Researcher: The target is a CysO-cysteine peptidase from Acidimicrobiaceae: MSVGTLVTMVEMQTLTRDIILAHCTQEYPLEACGMLLGDERGVSQAYPTRNEARSARIFVADPADVASARESAVSQGLNVVGVYHSHTNSEAFPSPTDVAQAPDPSWFYVVVSLARPLAELRCFAIRDGMVTELMIGEPEPSGGLVS

The starting design is a 94-residue minibinder: MNIDVKKVLKYLKEQFKILVSESPYAFQVVAEILQTELEDLKAEGELSEEQKEVIEEQIEVLEEAIEEAKDDEKNKEFVEKLKEYREKTKEVLQ

Computed backbone of the complex, before any changes:
Amino acid sequence: MSVGTLVTMVEMQTLTRDIILAHCTQEYPLEACGMLLGDERGVSQAYPTRNEARSARIFVADPADVASARESAVSQGLNVVGVYHSHTNSEAFPSPTDVAQAPDPSWFYVVVSLARPLAELRCFAIRDGMVTELMIGEPEPSGGLVS
Amino acid sequence: MNIDVKKVLKYLKEQFKILVSESPYAFQVVAEILQTELEDLKAEGELSEEQKEVIEEQIEVLEEAIEEAKDDEKNKEFVEKLKEYREKTKEVLQ
């Protein structure tokens, strides 16, 4: 993390993005949610959780699934660094409720929109009620397997 | 969607011990993602040897998860889902 520089980027691997999108698509027409594991630079894992509400309220996630996500993070030397959820009928942008209920200003907030045939995934920081979109970048290559 | 099935399988295997015992929902979600993608690959044409190996390993992972989870009544729906995925995954190999 650069001293005196606002965070404008989030690192996220293609696999992580794909798991989030696939989970959200599987749950459609219900809203999906989950935890994001990683560190201060970005997200290295998606951890699906059950969503006990039909709304985009991330704090309705099953407490046992949230606890398991925290244990998984500890076992890997990672942190819980954020949350994701889907919007089935609206844009990929935090709702007023999402902003009001954001629990941690240091977290990454990923919102997926399924309102259109091609799903959209965007990432945000939420601080003092202000939403800032973060550019998603891939970490340096892990060493290529030809796909 | 062009999901890398080898990487999904690796993720599932690395998280196995925590997911199956503590929060099987995450395991179920990732297992379903893998099963669905393997079905799509089969529908596209002949499976490569590498893809067949992923399928065989996925079957083993599902069998181990079923065995680990079957004795806890709270896991009944989870186990039934895994059995469904196992059978669908076996059909892809055939």

How does it sit?

Modeller: Every structure and binding outcome here is computed, and none is measured. The binder's first helix lays Tyr11 against target Ile19 and Gln45. Its second sets Tyr25 on target Pro48, Thr49 and Arg50, while Val29, Glu32 and Ile33 follow the target helix bearing Ile19, His23 and Gln26.

Researcher: Take binder swaps isoleucine 3 to arginine, tyrosine 11 to glutamate, glutamate 22 to aspartate and valine 29 to isoleucine. Ile3 touches target Asp18, and Val29 target His23 and Pro48.

Modeller: This mutant ranks far lower, with no reliable placement. Putting a charge against hydrophobic target Ile19 may contribute.

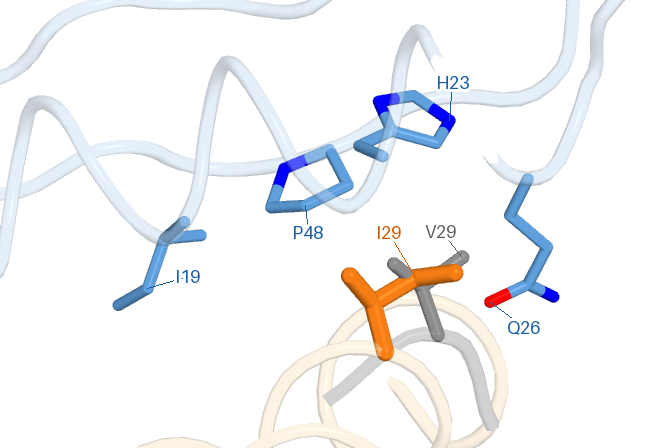
Valine 29 to isoleucine, old side chain gray and new orange, with target Ile19, His23, Gln26 and Pro48 in blue. Each close-up shows one of several predicted models, with close polar atoms joined by dashes; the text follows the consensus of the predictions, so the two can differ.

Researcher: And tyrosine 11 to phenylalanine, glutamate 22 to asparagine, valine 29 to leucine and isoleucine 33 to lysine? Loop residue Glu22 lies near target Glu71, and Ile33 against target Ile19 and Ala22.

Modeller: Predicted affinity is far lower. The binder docks differently, its Asn22 hydrogen-bonding to target Asp65 and its Lys33 meeting target Leu15. Lysine probably suits isoleucine's nonpolar patch poorly.

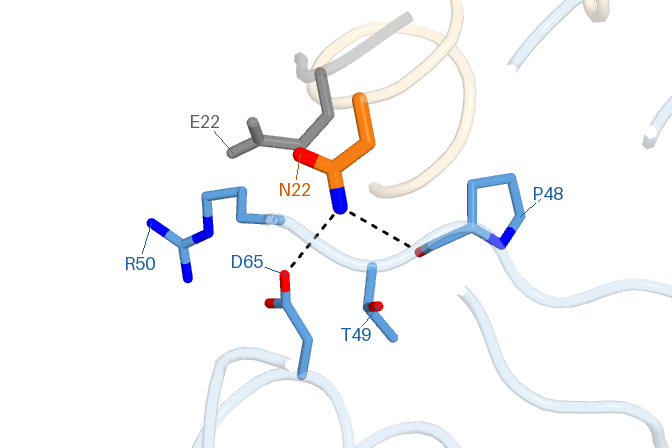
Glutamate 22 to asparagine near target Pro48 and Asp65, with the old binder overlaid on the new pose.

Researcher: What about serine 23 to alanine, tyrosine 25 to arginine, glutamate 32 to aspartate and isoleucine 33 to valine? Ser23 hydrogen-bonds to target Asp65, and Tyr25 to target His23 and Glu27.

Modeller: A large predicted loss, without a dependable pose. Arginine may be repelled by target Arg50, where the ring rested.

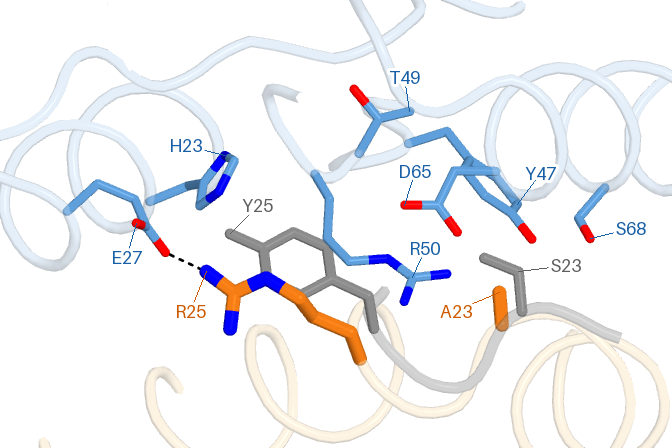
Tyrosine 25 to arginine and serine 23 to alanine, near target Glu27, Arg50 and Asp65.

Researcher: Consider tyrosine 11 to proline, leucine 19 to glutamine, tyrosine 25 to methionine and glutamate 32 to lysine. Binder Leu19 grazes target Tyr47, and Glu32 meets target Gln26.

Modeller: It ranks far lower, and its position is uncertain. Both interface tyrosines are gone, and proline likely disrupts the first helix.

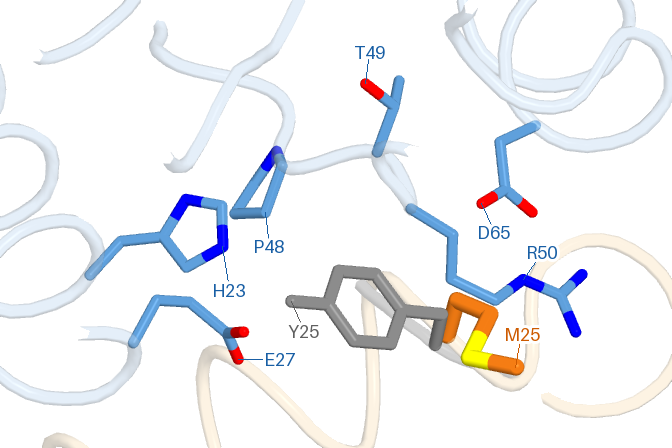
Tyrosine 25 to methionine, superimposed on the earlier pose beside target Pro48, Thr49 and Arg50.

Researcher: How about lysine 6 to methionine, valine 8 to phenylalanine, isoleucine 18 to alanine and glutamate 32 to methionine? In the first helix, Val8 brushes target Leu15 and Ile18 rests on target Ser72.

Modeller: It is predicted to bind far worse. Phe8 reaches target Leu15 and Ile19, but Ala18 loses contact. Added bulk apparently cannot offset the other changes.

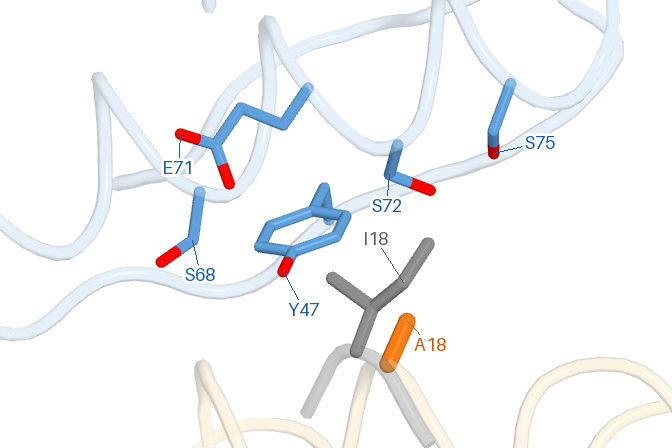
Isoleucine 18 to alanine, with target Ser72 and Ser75.

Researcher: And asparagine 2 to serine, isoleucine 18 to tyrosine, isoleucine 33 to leucine and threonine 89 to asparagine? Apart from the isoleucines, only Asn2 touches anything, skimming target Asp18.

Modeller: It underperforms in silico. Tyr18 spans target Ser72 and Ser75, and Leu33 keeps isoleucine's partners. Binder Met1 and Lys7 lose target Leu21 and Leu15 respectively, which may be the cost.

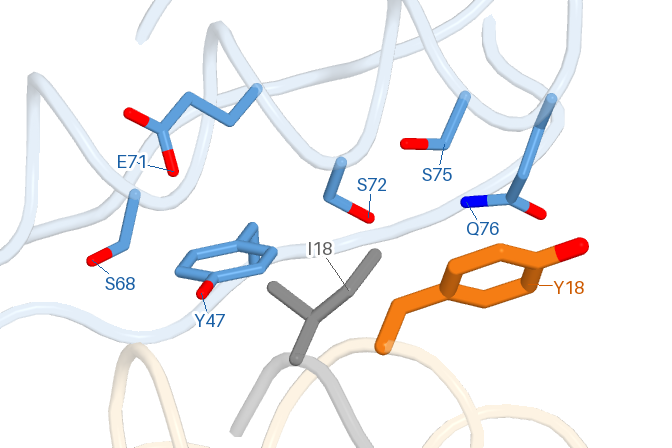
Isoleucine 18 to tyrosine, with target Ser72, Ser75 and Gln76.

Researcher: Take lysine 7 to phenylalanine, glutamate 22 to threonine, alanine 26 to phenylalanine and valine 29 to leucine. Lys7 lies on target Leu15, and Ala26 on target Tyr47.

Modeller: Predicted affinity falls sharply, and no convincing pose emerges. Phenylalanine may not fit where alanine brings the second helix close.

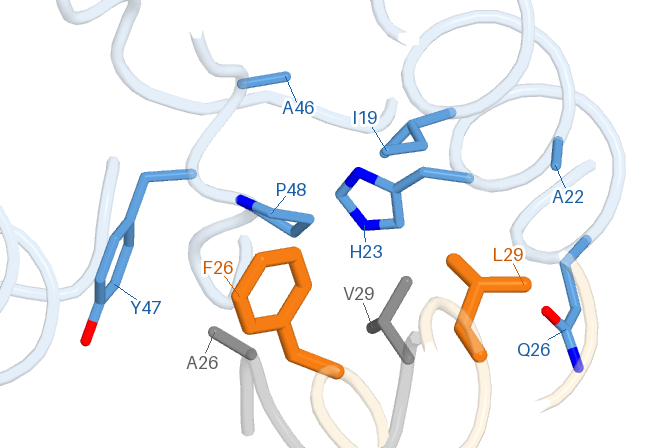
Alanine 26 to phenylalanine and valine 29 to leucine, near target His23, Tyr47 and Pro48.

Researcher: What about methionine 1 to serine, lysine 10 to glutamine, serine 23 to glycine and glutamate 37 to arginine? Met1 touches target Asp18 and Leu21, Ser23 target Asp65, and the others nothing consistently.

Modeller: It ranks higher and becomes the running best. None of the new residues holds a contact, but binder Phe16 gains target Tyr47, and Glu22 leaves the like-charged target Glu71. Glycine may let the loop relax, though no swap is isolated.

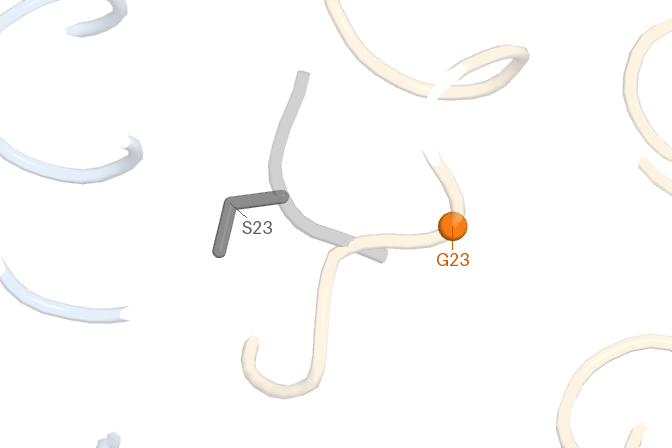
Serine 23 to glycine, with the old binder overlaid on the new pose and no target residue near enough to draw.

Researcher: From there, tyrosine 11 to glutamate, glutamine 15 to methionine, tyrosine 25 to leucine and glutamate 32 to methionine? Gln15 now hydrogen-bonds to target Gln45, and Tyr25 to target Glu27.

Modeller: A large predicted loss, with docking unresolved. Removing both rings and their hydrogen bonds is a plausible cause.

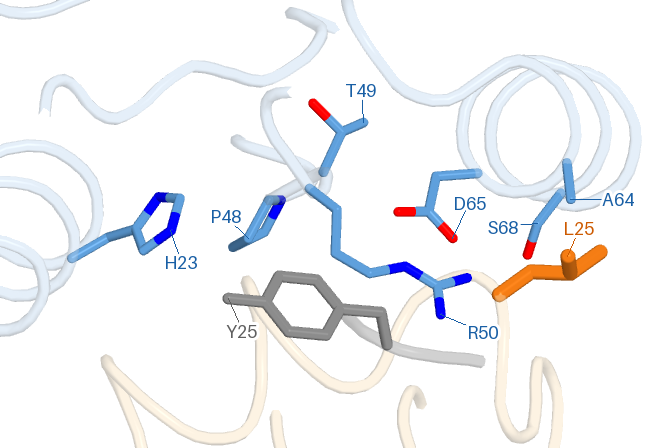
Tyrosine 25 to leucine, superimposed on the earlier pose near target Pro48 and Arg50.

Researcher: And isoleucine 18 to tyrosine, serine 21 to threonine, lysine 52 to glutamate and threonine 89 to valine? Only Ile18 makes contact, faintly, with target Ser75.

Modeller: This mutant is predicted to bind better, and all its swaps carry forward. Tyr18 lies against target Ser75 and Gln76, and binder Ile3 gains target Leu15 and Ile19. A long, polar-tipped ring plausibly suits that polar helix, but the same swap appeared in a lower-ranked mutant, so context matters.

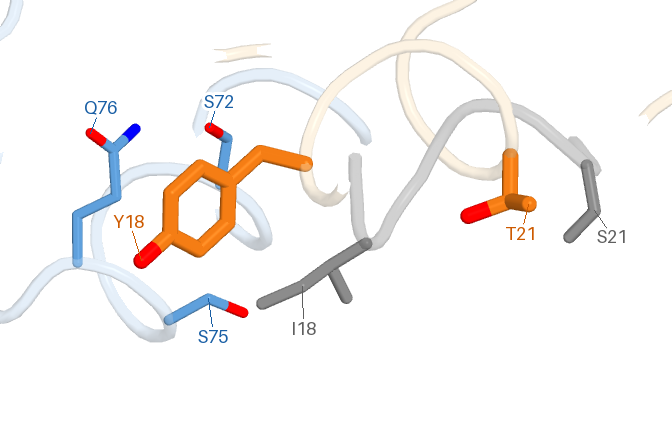
Isoleucine 18 to tyrosine and serine 21 to threonine, with target Ser72, Ser75 and Gln76.

Researcher: Consider tyrosine 11 to arginine, tyrosine 18 to leucine, glutamate 22 to aspartate and isoleucine 33 to lysine. Tyr11 and Ile33 both cover target Ile19.

Modeller: It ranks far below the running best and has no trustworthy pose. Charges around that hydrophobic residue are probably costly to bury.

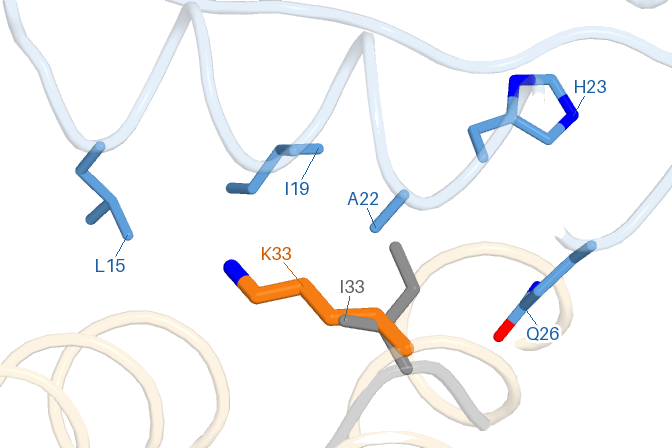
Isoleucine 33 to lysine, superimposed on the earlier pose near target Ile19, Ala22 and His23.

Researcher: How about tyrosine 11 to isoleucine, glutamine 15 to glutamate, tyrosine 18 to asparagine and alanine 26 to phenylalanine? Tyr11 and Gln15 both hydrogen-bond to target Gln45.

Modeller: Predicted affinity is far lower, with placement unclear. Disturbing those bonds or crowding target Tyr47 could be responsible.

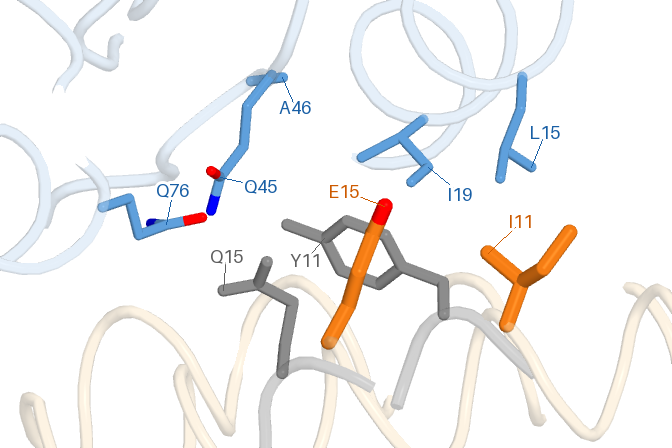
Tyrosine 11 to isoleucine and glutamine 15 to glutamate, superimposed on the earlier pose near target Ile19, Gln45 and Gln76.

Researcher: Take isoleucine 3 to leucine, glutamine 15 to leucine, phenylalanine 16 to isoleucine and leucine 38 to methionine. Ile3 covers target Leu15, Asp18 and Ile19, while Gln15 bridges target Gln45 and Gln76.

Modeller: It underperforms heavily in silico. The binder shifts, its Leu3 merely brushing target Pro141 and its Leu15 finding no partner. Leucine cannot make glutamine's hydrogen bonds, which likely contributes.

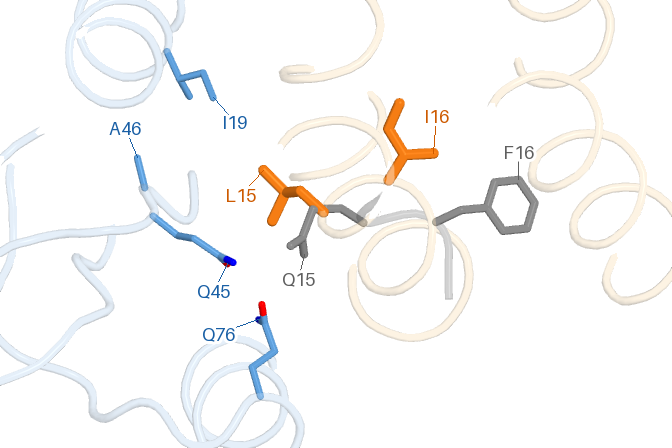
Glutamine 15 to leucine and phenylalanine 16 to isoleucine, with target Gln45 and Gln76.

Researcher: And lysine 7 to leucine, tyrosine 11 to phenylalanine, glutamate 22 to aspartate and tyrosine 25 to aspartate? Lys7 and Tyr11 share target Leu15, and Tyr25 now also touches target Asp65.

Modeller: It ranks far lower, with no credible pose. Phe11 lacks the hydroxyl for bonding to target Gln45, and Asp25 may repel target Asp65.

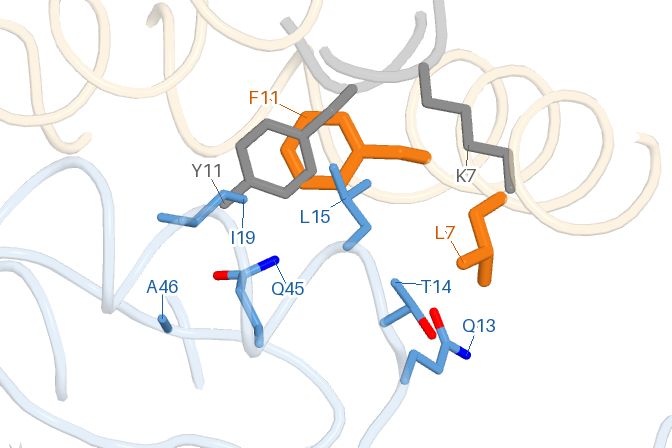
Tyrosine 11 to phenylalanine and lysine 7 to leucine, near target Leu15, Ile19 and Gln45.

Researcher: What of isoleucine 3 to tyrosine, tyrosine 18 to serine, glutamate 22 to tyrosine and glutamate 32 to glutamine? Glu22, again near target Glu71, bonds through its backbone to target Ser68.

Modeller: A large predicted loss. In a shifted pose, Tyr22 reaches target Gln45 and Tyr47, but binder Tyr3 is detached and Ser18 and Gln32 make only glancing contact. The lost packing seemingly outweighs the new.

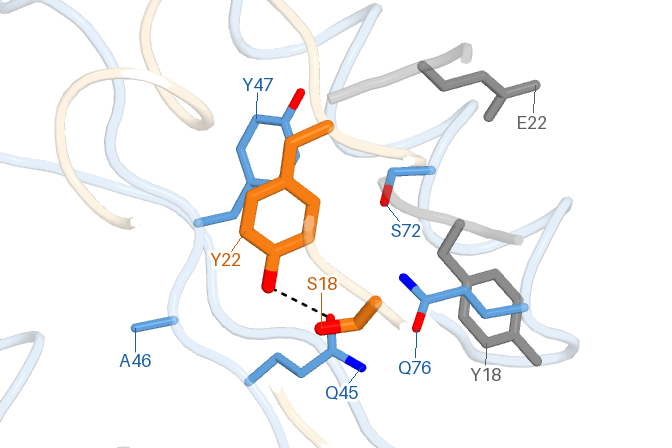
Glutamate 22 to tyrosine and tyrosine 18 to serine near target Gln45, Tyr47 and Gln76, with the old binder overlaid on the new pose.

Researcher: Consider glutamine 15 to methionine, glutamate 22 to aspartate, tyrosine 25 to asparagine and valine 29 to tyrosine. Tyr25 and Val29 share target Pro48.

Modeller: It is predicted to bind far worse. Tyr29 keeps valine's partners, but the binder slides, its Asn25 hardly engages and its Ile3 lets go. Asparagine is probably too small to replace the ring.

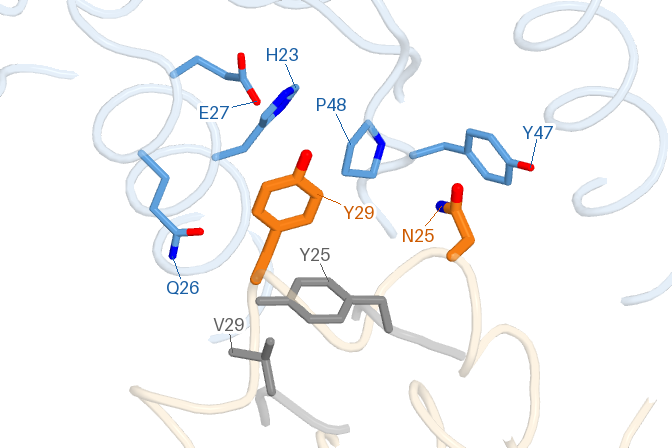
Tyrosine 25 to asparagine and valine 29 to tyrosine near target His23 and Pro48, with the old binder overlaid on the new pose.

Researcher: And isoleucine 3 to leucine, tyrosine 18 to histidine, glycine 23 to aspartate and alanine 26 to proline? Gly23 just grazes target Tyr47 and Ser68.

Modeller: It ranks far lower. Asp23 forms a salt bridge with target Arg50 but sits near target Asp65. Binder Leu3 and His18 cover less, and Gln15 loses its hydrogen bonds. Repulsion and lost contact may outweigh the bridge.

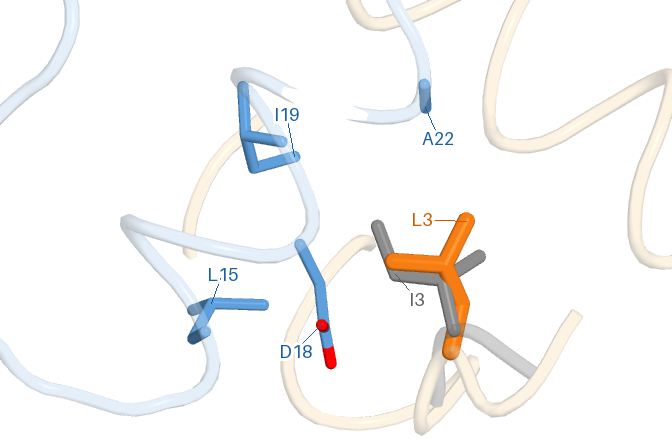
Isoleucine 3 to leucine, with target Leu15, Asp18 and Ile19.

Researcher: Take isoleucine 3 to arginine, tyrosine 25 to glutamine, valine 29 to threonine and isoleucine 33 to tryptophan. Ile33 nestles against target Ile19, Ala22 and His23.

Modeller: Predicted affinity is far lower, and the pose is undetermined. Tryptophan may be too large, while the other swaps make packing positions more polar.

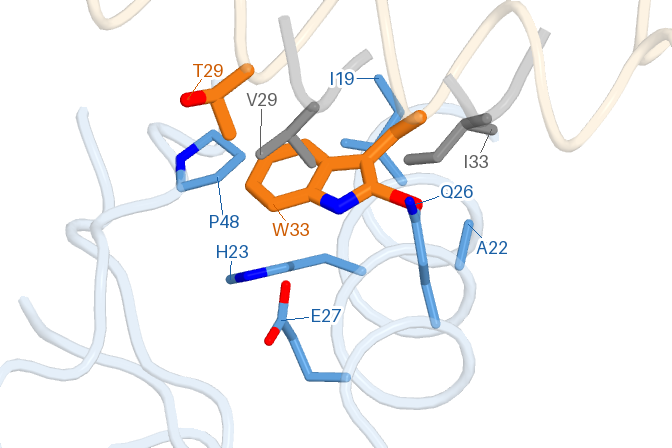
Isoleucine 33 to tryptophan and valine 29 to threonine, near target Ile19, Ala22, His23 and Pro48.

Researcher: Which design ranks highest overall?

Modeller: The one carrying Ser1, Gln10, Gly23 and Arg37 together with Tyr18, Thr21, Glu52 and Val89. It ranks far above the start, with a confidently predicted interface: SNIDVKKVLQYLKEQFKYLVTEGPYAFQVVAEILQTRLEDLKAEGELSEEQEEVIEEQIEVLEEAIEEAKDDEKNKEFVEKLKEYREKVKEVLQ

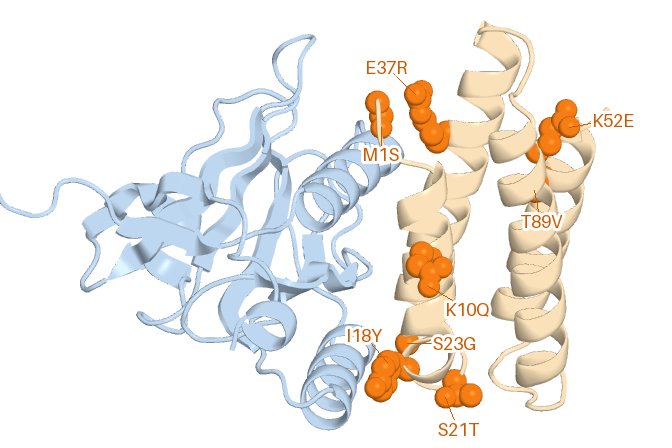
The final complex, target pale blue and binder pale orange, with side chains changed from the start as orange spheres.

Researcher: What does this target want from a binder?

Modeller: The predictions favor hydrophobic cover for target Leu15, Ile19 and Ala22, supplied by binder Ile3, Tyr11 and Ile33. They favor hydrogen-bonding side chains, Tyr11 and Gln15, facing target Gln45, and a ring, Tyr25, across target Pro48 to Arg50. Small Ala26 and compact Val29 fit against target Tyr47 and Pro48. Binder Tyr18 and a flexible Gly23 accompany the predicted gains.

They disfavor charges at binder positions 3, 11 and 33, bulk at 26, and replacing Tyr11, Gln15 or Tyr25. Because the swaps come in groups, each preference remains an inference.